The target here is a bacterial toxin, possibly a single domain of it, and the binder is an antibody Fv. I mark heavy-chain residues H: and light-chain residues L:, and target residues are always called the toxin's. Numbering simply runs along each chain as shown, so it won't match the usual antibody schemes.

Toxin: MCATLYSMKPINWNSTKNQQLISERGISFEDIVFYLQQGALLDDTEHPNSDKYPNQRVFVINIDDYAYLVPYVENQKEIFLKTVIPSRKATKQYLGES

Starting design: VH: QVQLQESGPGLVKPSETLSLTCTVSGGSSLINLGLWGWIRQPPGKGLEWIGSILGAEITNYNPSLKSRVTISVDTSKNQFSLKMNSMTAADTAVYYCARLANIRLRSTRGRPLRIILYWGQGTLVTVSS VL: QSALTQPPSVSGAPGQRVAISCTGSSANIGAGYGAHWYQQLPRTAPKLLIYGNDKRHSGVPDRFSGSQSGTSASLVITGLQPEDEADYFCQSFDSSLNALVFGTGTKVTVL

Here is the predicted structure of the unmutated complex.
């Protein structure tokens, strides 16, 4: 499954993982593309566990009251989304405390 | 963390065009996914939003400046730019580039909180003969 | 012309409480676009303090707090410190202008 944003590489993902995310969290990779198009990207950083996940980067995206981490890899042909993880730590860091 | 650095001339003659560039570094790798903007501040005065660009394509400009402003993205250089025509002495200001974001909470019911997350250091532009 | 109005200055002694008002309208703060606050230390760029009326950005001390009532917002600094001497700006989105709008700015002086 893939989606294309303006003037950039296609965004792809594993379709089985996408169905798992939908069933477990109610969030799809298509939702992630939509939120990127709405200005919800808070940050784009190196993976915090670079020893275990070398060459992965992470989108930090606001959805509702949370910040979500979206690990991805990028090569010359595509951006490949790995998963979507709600993060209490990132919510505190990027969306603050109330 | 994202770092933003303005570059361009510090002096512009009246009626000429200002051209500023913002170089994005420090972790952000996909400039054409972000929401980027320009803000200015005349010396000793308040802040004025100039405009923004989302996804390298969708622009929104301050209505008071819209006729003279263009914001664009150069993905190959990880840069975005401001062009402002017909400069006058009233346009003398510190110009900031910035990273913006739209934050939506359940309490906002789909209405985005449109905020400025990170600012560049600013560059003074003087309009003078 | 600013759609958001702030007092030009406020002052307090170290340890005191100061409050900064931001008066908006039904087209901006009153429409639910929130009030966001920036601190600008002398000769530096502004820095985000509070967004969404009352949410502190990462690293901002809890002596800074914000609130909203009707079409207006307030930034409160308790336990005022010398390093809090700065200019403070509120910001929102105005639906009638389709634009981000800033307050007129408030200089906080620590006596």

Every structure and every change in binding below comes out of a computational model that scores predicted interfaces; nothing has been measured.

In the starting model the heavy chain does most of the work. Its third CDR loop lies across the toxin's 36–44 stretch. There H:Asn102 pairs backbone to backbone with Gly39, H:Ile103 packs on Leu42 and Leu95, and H:Arg106 forms a salt bridge with Asp65. The first loop puts H:Leu30 and H:Leu33 against a greasy patch around Phe59, with H:Ser29 bonding to Asp44 and Arg57 beside it. The light chain covers the toxin's C-terminal end, near Gln93 to Glu97.

Each step tries its substitutions on the working design, meaning the best one so far.

### Step 1: H:L117S + L:Y51R

From what the model says, H:L117S + L:Y51R likely diminishes binding, and by a large margin. The working design stays as it was. H:Leu117 sits late in CDR-H3 and packs on the toxin's Leu42. L:Tyr51, a framework residue, packs on Leu95 and its side chain hydrogen-bonds to that residue's backbone. With both replaced, the model can't settle on a reliable arrangement, so there are no new contacts to read. My inference is that a small polar serine is a poor substitute for leucine against Leu42. The pair can't tell us how much the arginine matters.

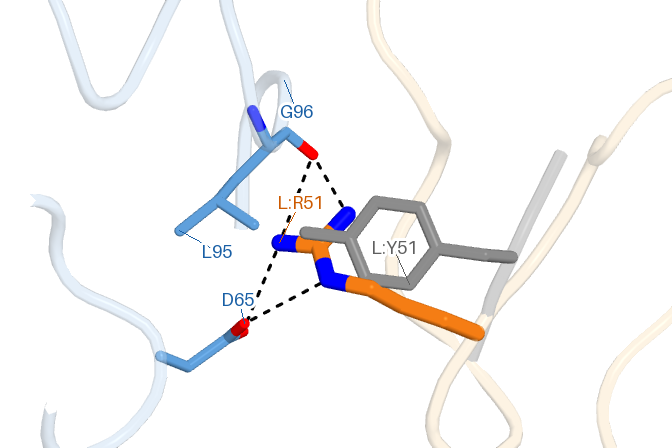
L:Y51R in close-up, with the old side chain in gray, the new one in orange, and the toxin's Asp65, Leu95 and Gly96 in blue. The close-ups each come from a single predicted structure, whose polar contacts are dashed; the text goes by what most predictions agree on, which may be fewer bonds.

### Step 2: H:R106I + L:R56K

In terms of binding the target, H:R106I + L:R56K presumably makes the binder inferior to the working design, which is kept. H:Arg106, in CDR-H3, packs on the toxin's Asp64 and Asp65 and forms a salt bridge with Asp65. Isoleucine keeps the backbone hydrogen bond to Asp65 and the packing on Asp64, but it has no charge to offer an aspartate, which probably hurts. L:Lys56 keeps the backbone pairing with Glu97 that L:Arg56 had. Further off, H:Ile103 and H:Leu117 both lose their packing on Leu42.

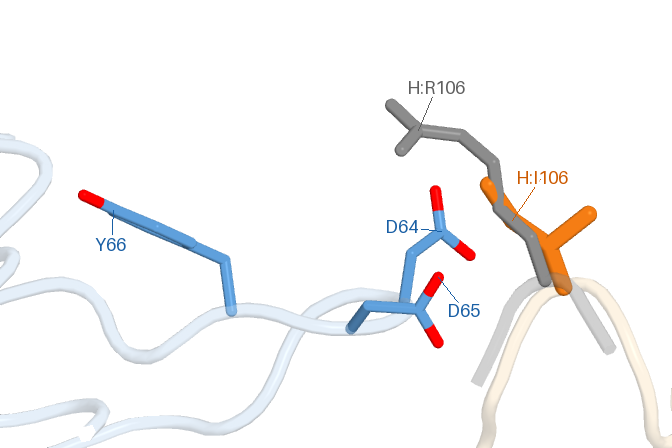
H:R106I in close-up, beside the toxin's Asp64, Asp65 and Tyr66.

### Step 3: H:G27Y + L:D54R

For the H:G27Y + L:D54R variant, the interface with the target is predicted to bind about the same, so the working design isn't changed. H:Gly27, at the start of CDR-H1, gives a backbone hydrogen bond to the toxin's Arg57. Tyrosine loses that bond and only grazes Asp44 and Arg57. In CDR-L2, L:Asp54 has slight contact with Glu97 and Ser98, and arginine reaches only Ser98, just as lightly. Both sites look peripheral, though two small opposing effects could also cancel out.

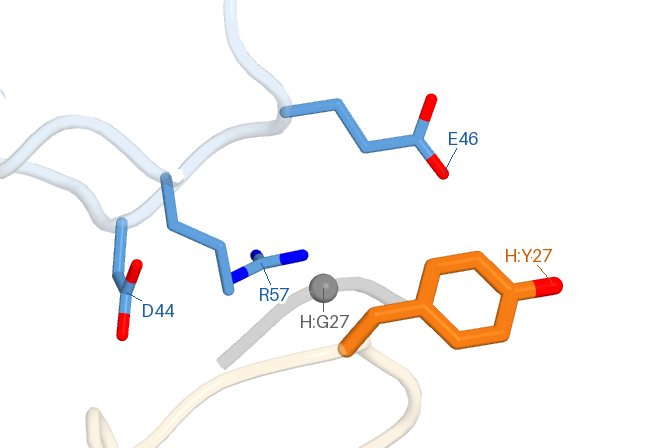
H:G27Y in close-up, beside the toxin's Asp44, Glu46 and Arg57.

### Step 4: H:S29L + H:I103K

Once H:S29L + H:I103K is introduced, the binder becomes a much weaker one by prediction, and the working design stands. H:Ser29 hydrogen-bonds to the toxin's Asp44 through its backbone and to Arg57 through its side chain. H:Ile103, in CDR-H3, packs on Leu42 and Leu95. The variant has no dependable modelled pose, so what replaces these contacts is unknown. The likelier problem is lysine, which brings a positive charge to a spot lined by two leucines, but the pair doesn't isolate it.

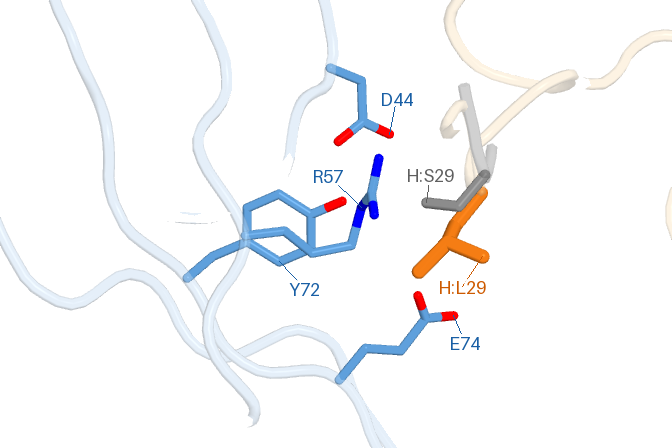
H:S29L in close-up, beside the toxin's Asp44, Arg57, Tyr72 and Glu74.

### Step 5: H:L33I + H:A101T

From what the model says, H:L33I + H:A101T likely diminishes binding, so neither substitution is kept. H:Leu33, in CDR-H1, packs on the toxin's Leu5, Met8 and Phe59. Isoleucine drops Leu5 and picks up Leu41. H:Thr101 does more than the alanine it replaces, packing on Leu42 and hydrogen-bonding to the backbone of Gly39. The losses are nearby: H:Leu54 and H:Asn102 no longer pack on Gly39, and H:Ser29 loses its bond to Asp44. It seems the new local contacts don't pay for that wider loosening.

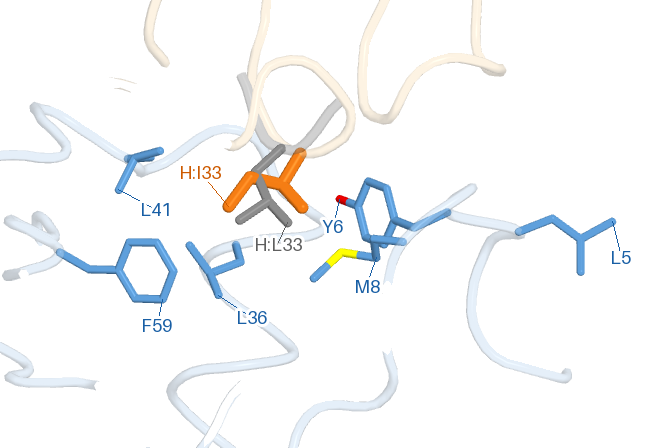
H:L33I in close-up, beside the toxin's Leu5, Tyr6, Met8, Leu36, Leu41 and Phe59.

### Step 6: H:L117Y + L:S58D

In terms of binding the target, H:L117Y + L:S58D presumably makes the binder superior to the previous best, and both substitutions are carried forward. H:Leu117 packs on the toxin's Leu42. Tyrosine turns to Tyr94 instead, packing on it and hydrogen-bonding to its backbone through the side chain. L:Asp58, in CDR-L2, packs on Gln93 just as the serine did. A plausible reading is that tyrosine suits this spot because it offers both an aromatic ring and a polar group, but the aspartate's share is unresolved.

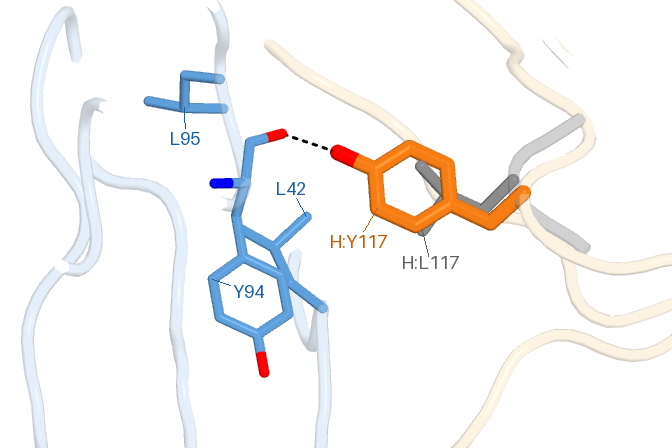
H:L117Y in close-up, beside the toxin's Leu42, Tyr94 and Leu95.

### Step 7: H:L105D + H:R106H

For the H:L105D + H:R106H variant, the interface with the target is predicted to bind far worse, and the working design is retained. H:Leu105 has only light contact with the toxin's Asn62, Asp64 and Asp65. Next to it, H:Arg106 now forms salt bridges with both aspartates. No trustworthy pose comes back for the variant. Charge offers a simple explanation: an added aspartate would face two of the toxin's own, while histidine is a less dependable positive charge than arginine.

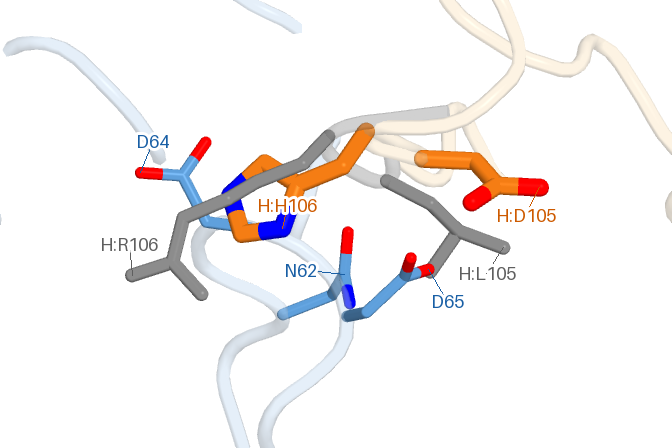
H:R106H and H:L105D in close-up, beside the toxin's Asn62, Asp64 and Asp65.

### Step 8: H:G34K + H:R106G

Once H:G34K + H:R106G is introduced, the binder becomes a much weaker one in the model's view, and the working design remains in place. H:Gly34, in CDR-H1, just brushes the toxin's Leu41. H:Arg106 holds Asp64 and Asp65 as before, and glycine has no side chain to do that, which probably costs binding. The modelled complex is too uncertain to show what lysine does at 34, so its part stays open.

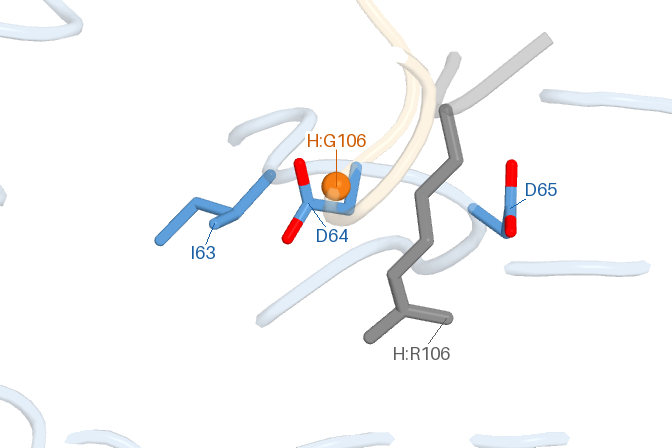
H:R106G in close-up, laid onto the earlier design's pose, beside the toxin's Ile63, Asp64 and Asp65.

### Step 9: H:L33M + H:A101F

From what the model says, H:L33M + H:A101F likely diminishes binding by a large margin, so the working design is unchanged. The contacts don't explain this. H:Met33 keeps the toxin's Leu5, Met8 and Phe59 and adds Leu36 and Leu41. H:Phe101 packs on Leu42, where alanine had only slight contact. H:Ile103 and H:Arg104 gain contacts as well, and the one listed loss is a hydrogen bond from H:Arg99 to the backbone of Leu42. More contacts don't guarantee a better prediction.

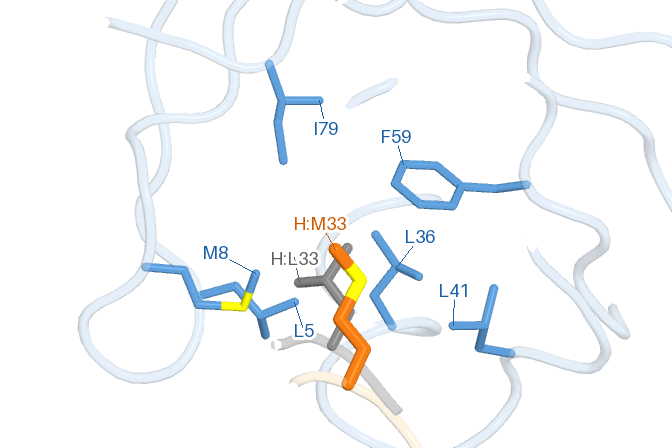
H:L33M in close-up, beside the toxin's Leu5, Met8, Leu36, Leu41, Phe59 and Ile79.

### Step 10: H:G34V + H:R104P

In terms of binding the target, H:G34V + H:R104P presumably makes the binder far inferior to the working design, which carries on. H:Arg104, in CDR-H3, hydrogen-bonds through its side chain to both the backbone and the side chain of the toxin's Gln38, and its own backbone bonds to Asn62. Proline has no polar side chain to replace the Gln38 bonds, a likely part of the loss. H:Gly34 again has only light contact with Leu41. With no firm pose for the variant, valine's effect can't be separated out.

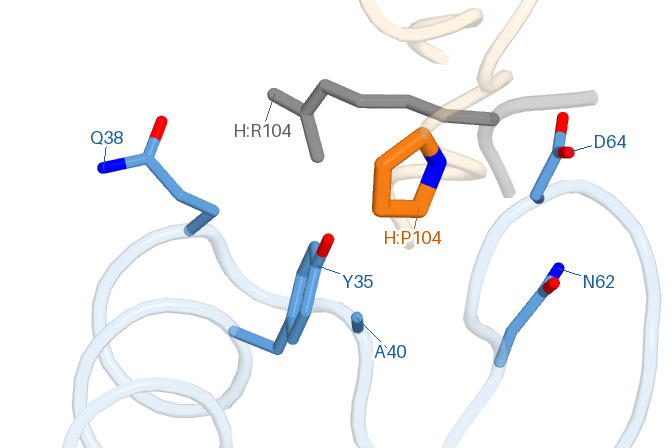
H:R104P in close-up, beside the toxin's Tyr35, Gln38, Ala40, Asn62 and Asp64.

### Step 11: H:L30S + H:L105W

For the H:L30S + H:L105W variant, the interface with the target is predicted to bind far worse, and both substitutions are dropped. H:Leu30, in CDR-H1, packs on the toxin's Leu41 and Asp44 and gives a backbone hydrogen bond to Asp44. Serine is smaller and polar, so it probably covers Leu41 poorly. H:Leu105 has only slight contact near Asn62, Asp64 and Asp65. What tryptophan does there is unclear, because the model finds no pose worth trusting.

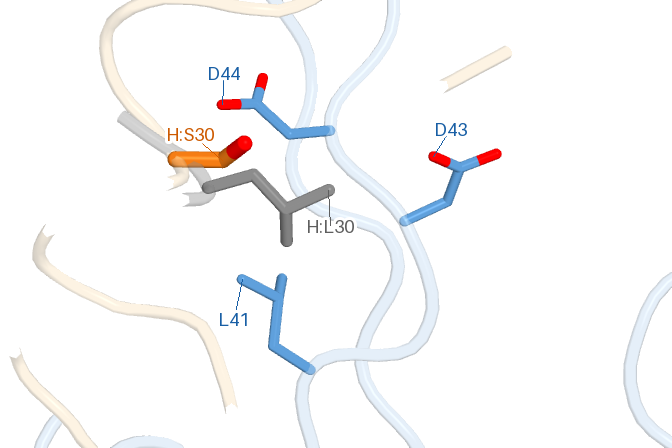
H:L30S in close-up, beside the toxin's Leu41, Asp43 and Asp44.

### Step 12: H:I58W + H:Y117K

Once H:I58W + H:Y117K is introduced, the binder becomes a much weaker one, as modelled, and the working design holds. H:Ile58, in CDR-H2, has no lasting contact with the toxin at this point. H:Tyr117 packs on Tyr94 and hydrogen-bonds to its backbone. Lysine gives up the aromatic ring for a flexible charged chain, which may be the larger cost. That is a guess, since the variant's pose is unreliable and tryptophan came in with it.

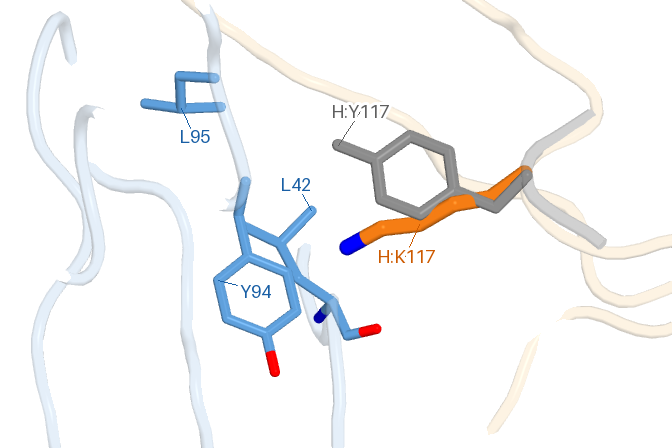
H:Y117K in close-up, laid onto the earlier design's pose, beside the toxin's Leu42, Tyr94 and Leu95.

### Step 13: H:A101V + L:Y51L

From what the model says, H:A101V + L:Y51L likely enhances binding, and the working design now includes both. H:Ala101 only skims the toxin's Gly39, Leu41 and Leu42, whereas valine packs on Ala40 and Leu42. L:Leu51 gives up tyrosine's hydrogen bond to the backbone of Leu95 but still packs on that residue. Around them, H:Ile103 gains Asn62, L:Lys55 gains Gly96, and L:Arg56 bonds to the backbone of Ser98. In exchange, H:Ser29 loses a bond to Glu74 and H:Glu57 one to Ser7. A modest, fully nonpolar side chain at H:101 seems a sensible match for Ala40 and Leu42.

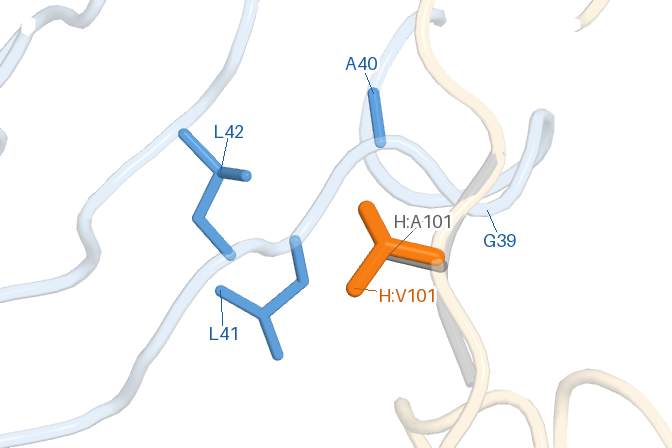
H:A101V in close-up, beside the toxin's Gly39, Ala40, Leu41 and Leu42.

### Step 14: H:N32R + L:L51Y

In terms of binding the target, H:N32R + L:L51Y presumably makes the binder inferior to the working design, which keeps H:Asn32 and L:Leu51. H:Asn32, in CDR-H1, packs on the toxin's Met8. Arginine forms a salt bridge with Glu74 but also comes close to Lys9, and that like-charge contact may offset the gain. L:Tyr51 recovers its bond to the backbone of Leu95. Meanwhile H:Leu33 loses Met8, H:Leu30 trades Phe59 for Leu41, and H:Val101 loses Ala40.

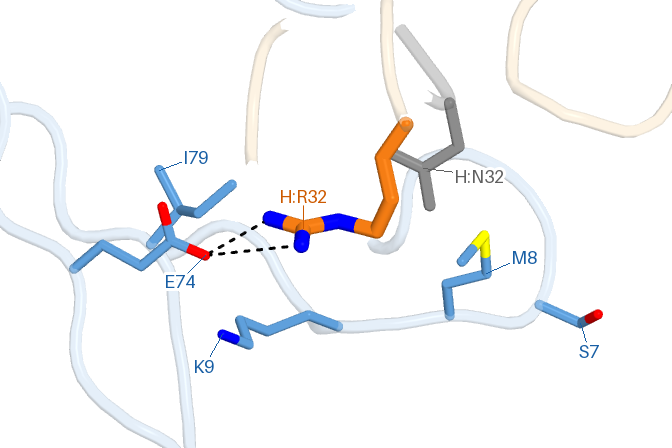
H:N32R in close-up, beside the toxin's Ser7, Met8, Lys9, Glu74 and Ile79.

### Step 15: H:R106G + H:Y117R

For the H:R106G + H:Y117R variant, the interface with the target is predicted to bind worse, and the working design stays put. H:Gly106 keeps the backbone hydrogen bond to the toxin's Asp65 but loses the packing and the salt bridge. H:Arg117 packs on Tyr94, yet loses tyrosine's packing on Leu42 and its bond to the backbone of Tyr94. The missing charge opposite Asp65 is a reasonable suspect, with position 117 likely contributing.

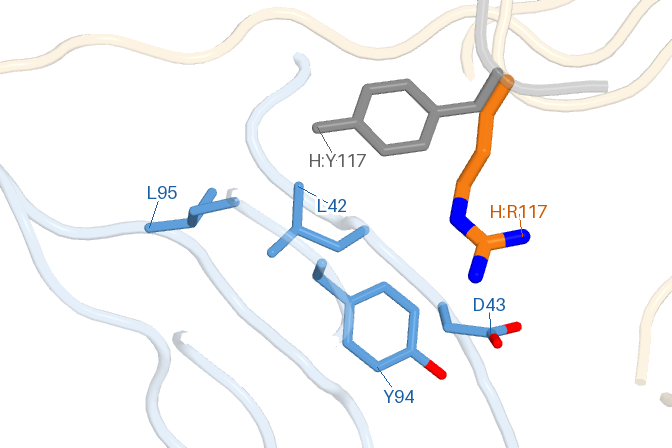
H:Y117R in close-up, beside the toxin's Leu42, Asp43, Tyr94 and Leu95.

### Step 16: H:S29G + H:I58S

Once H:S29G + H:I58S is introduced, the binder becomes neither clearly tighter nor clearly weaker by prediction, so the working design isn't updated. H:Ser29 now has only slight contact with the toxin's Asp44 and Arg57, and glycine makes a backbone hydrogen bond to Asp44. H:Ile58 packs on Tyr6, a contact serine doesn't keep. Either that packing is worth little, or the new bond makes up for it.

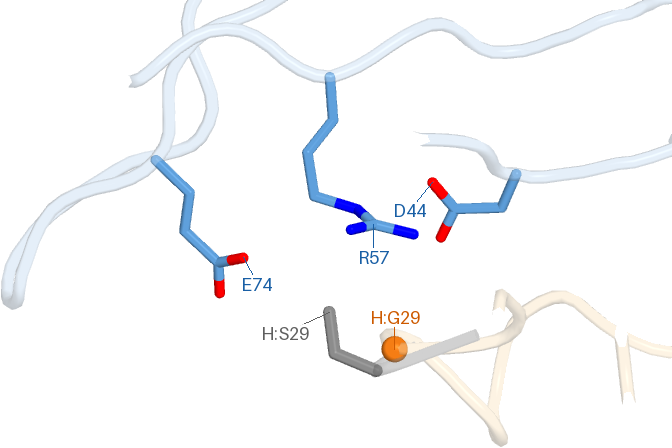
H:S29G in close-up, beside the toxin's Asp44, Arg57 and Glu74.

### Step 17: H:S29N + L:H57F

From what the model says, H:S29N + L:H57F likely enhances binding, and both substitutions join the working design. H:Asn29 does far more than the serine: it packs on the toxin's Met8 and Phe59, hydrogen-bonds to Tyr72 and Glu74, and gives a backbone bond to Asp44. In CDR-L2, L:His57 only grazes Gln93, while phenylalanine packs on Tyr94, aromatic against aromatic. Asparagine's longer polar side chain probably helps it reach those partners, but the two gains can't be divided.

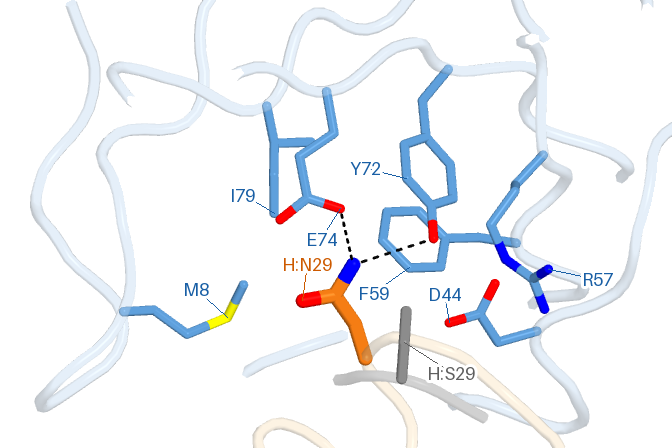
H:S29N in close-up, beside the toxin's Met8, Asp44, Arg57, Phe59, Tyr72, Glu74 and Ile79.

### Where it ends up

The last working design is the overall best, and it is predicted to bind far better than the start. It carries H:S29N, H:A101V, H:L117Y, L:Y51L, L:H57F and L:S58D.

Final design: VH: QVQLQESGPGLVKPSETLSLTCTVSGGSNLINLGLWGWIRQPPGKGLEWIGSILGAEITNYNPSLKSRVTISVDTSKNQFSLKMNSMTAADTAVYYCARLVNIRLRSTRGRPLRIIYYWGQGTLVTVSS VL: QSALTQPPSVSGAPGQRVAISCTGSSANIGAGYGAHWYQQLPRTAPKLLILGNDKRFDGVPDRFSGSQSGTSASLVITGLQPEDEADYFCQSFDSSLNALVFGTGTKVTVL

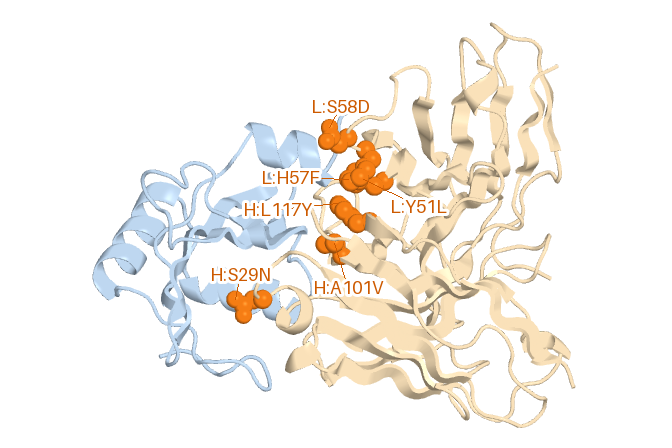
The whole final complex, with the toxin in pale blue, the binder in pale orange, and the side chains that differ from the start as orange spheres.

### What this toxin wants from a binder

The predictions favor a positive charge at H:106, facing Asp64 and Asp65. Isoleucine, histidine and glycine all appeared there only in losing pairs. They also favor keeping H:Arg104 on Gln38 and a greasy H:103 between the leucines, though each was tested once, with a partner.

At H:117, tyrosine is the best choice seen, while serine, lysine and arginine all came with losses. H:101 seems to like valine; threonine and phenylalanine did poorly, but always alongside a change at H:33. Leucine looks worth keeping at H:30 and H:33, and glycine at H:34, with the same caution about paired edits.

At H:29, asparagine can reach the polar groups of Tyr72 and Glu74. An arginine at H:32 risks crowding Lys9. On the light chain, the predictions favor a nonpolar residue at 51 against Leu95 and an aromatic at 57 against Tyr94. H:27 and L:54 look forgiving. Above all, avoid placing negative charge near Asp64 and Asp65, or lysine among the leucines, and don't judge a variant by its number of contacts alone.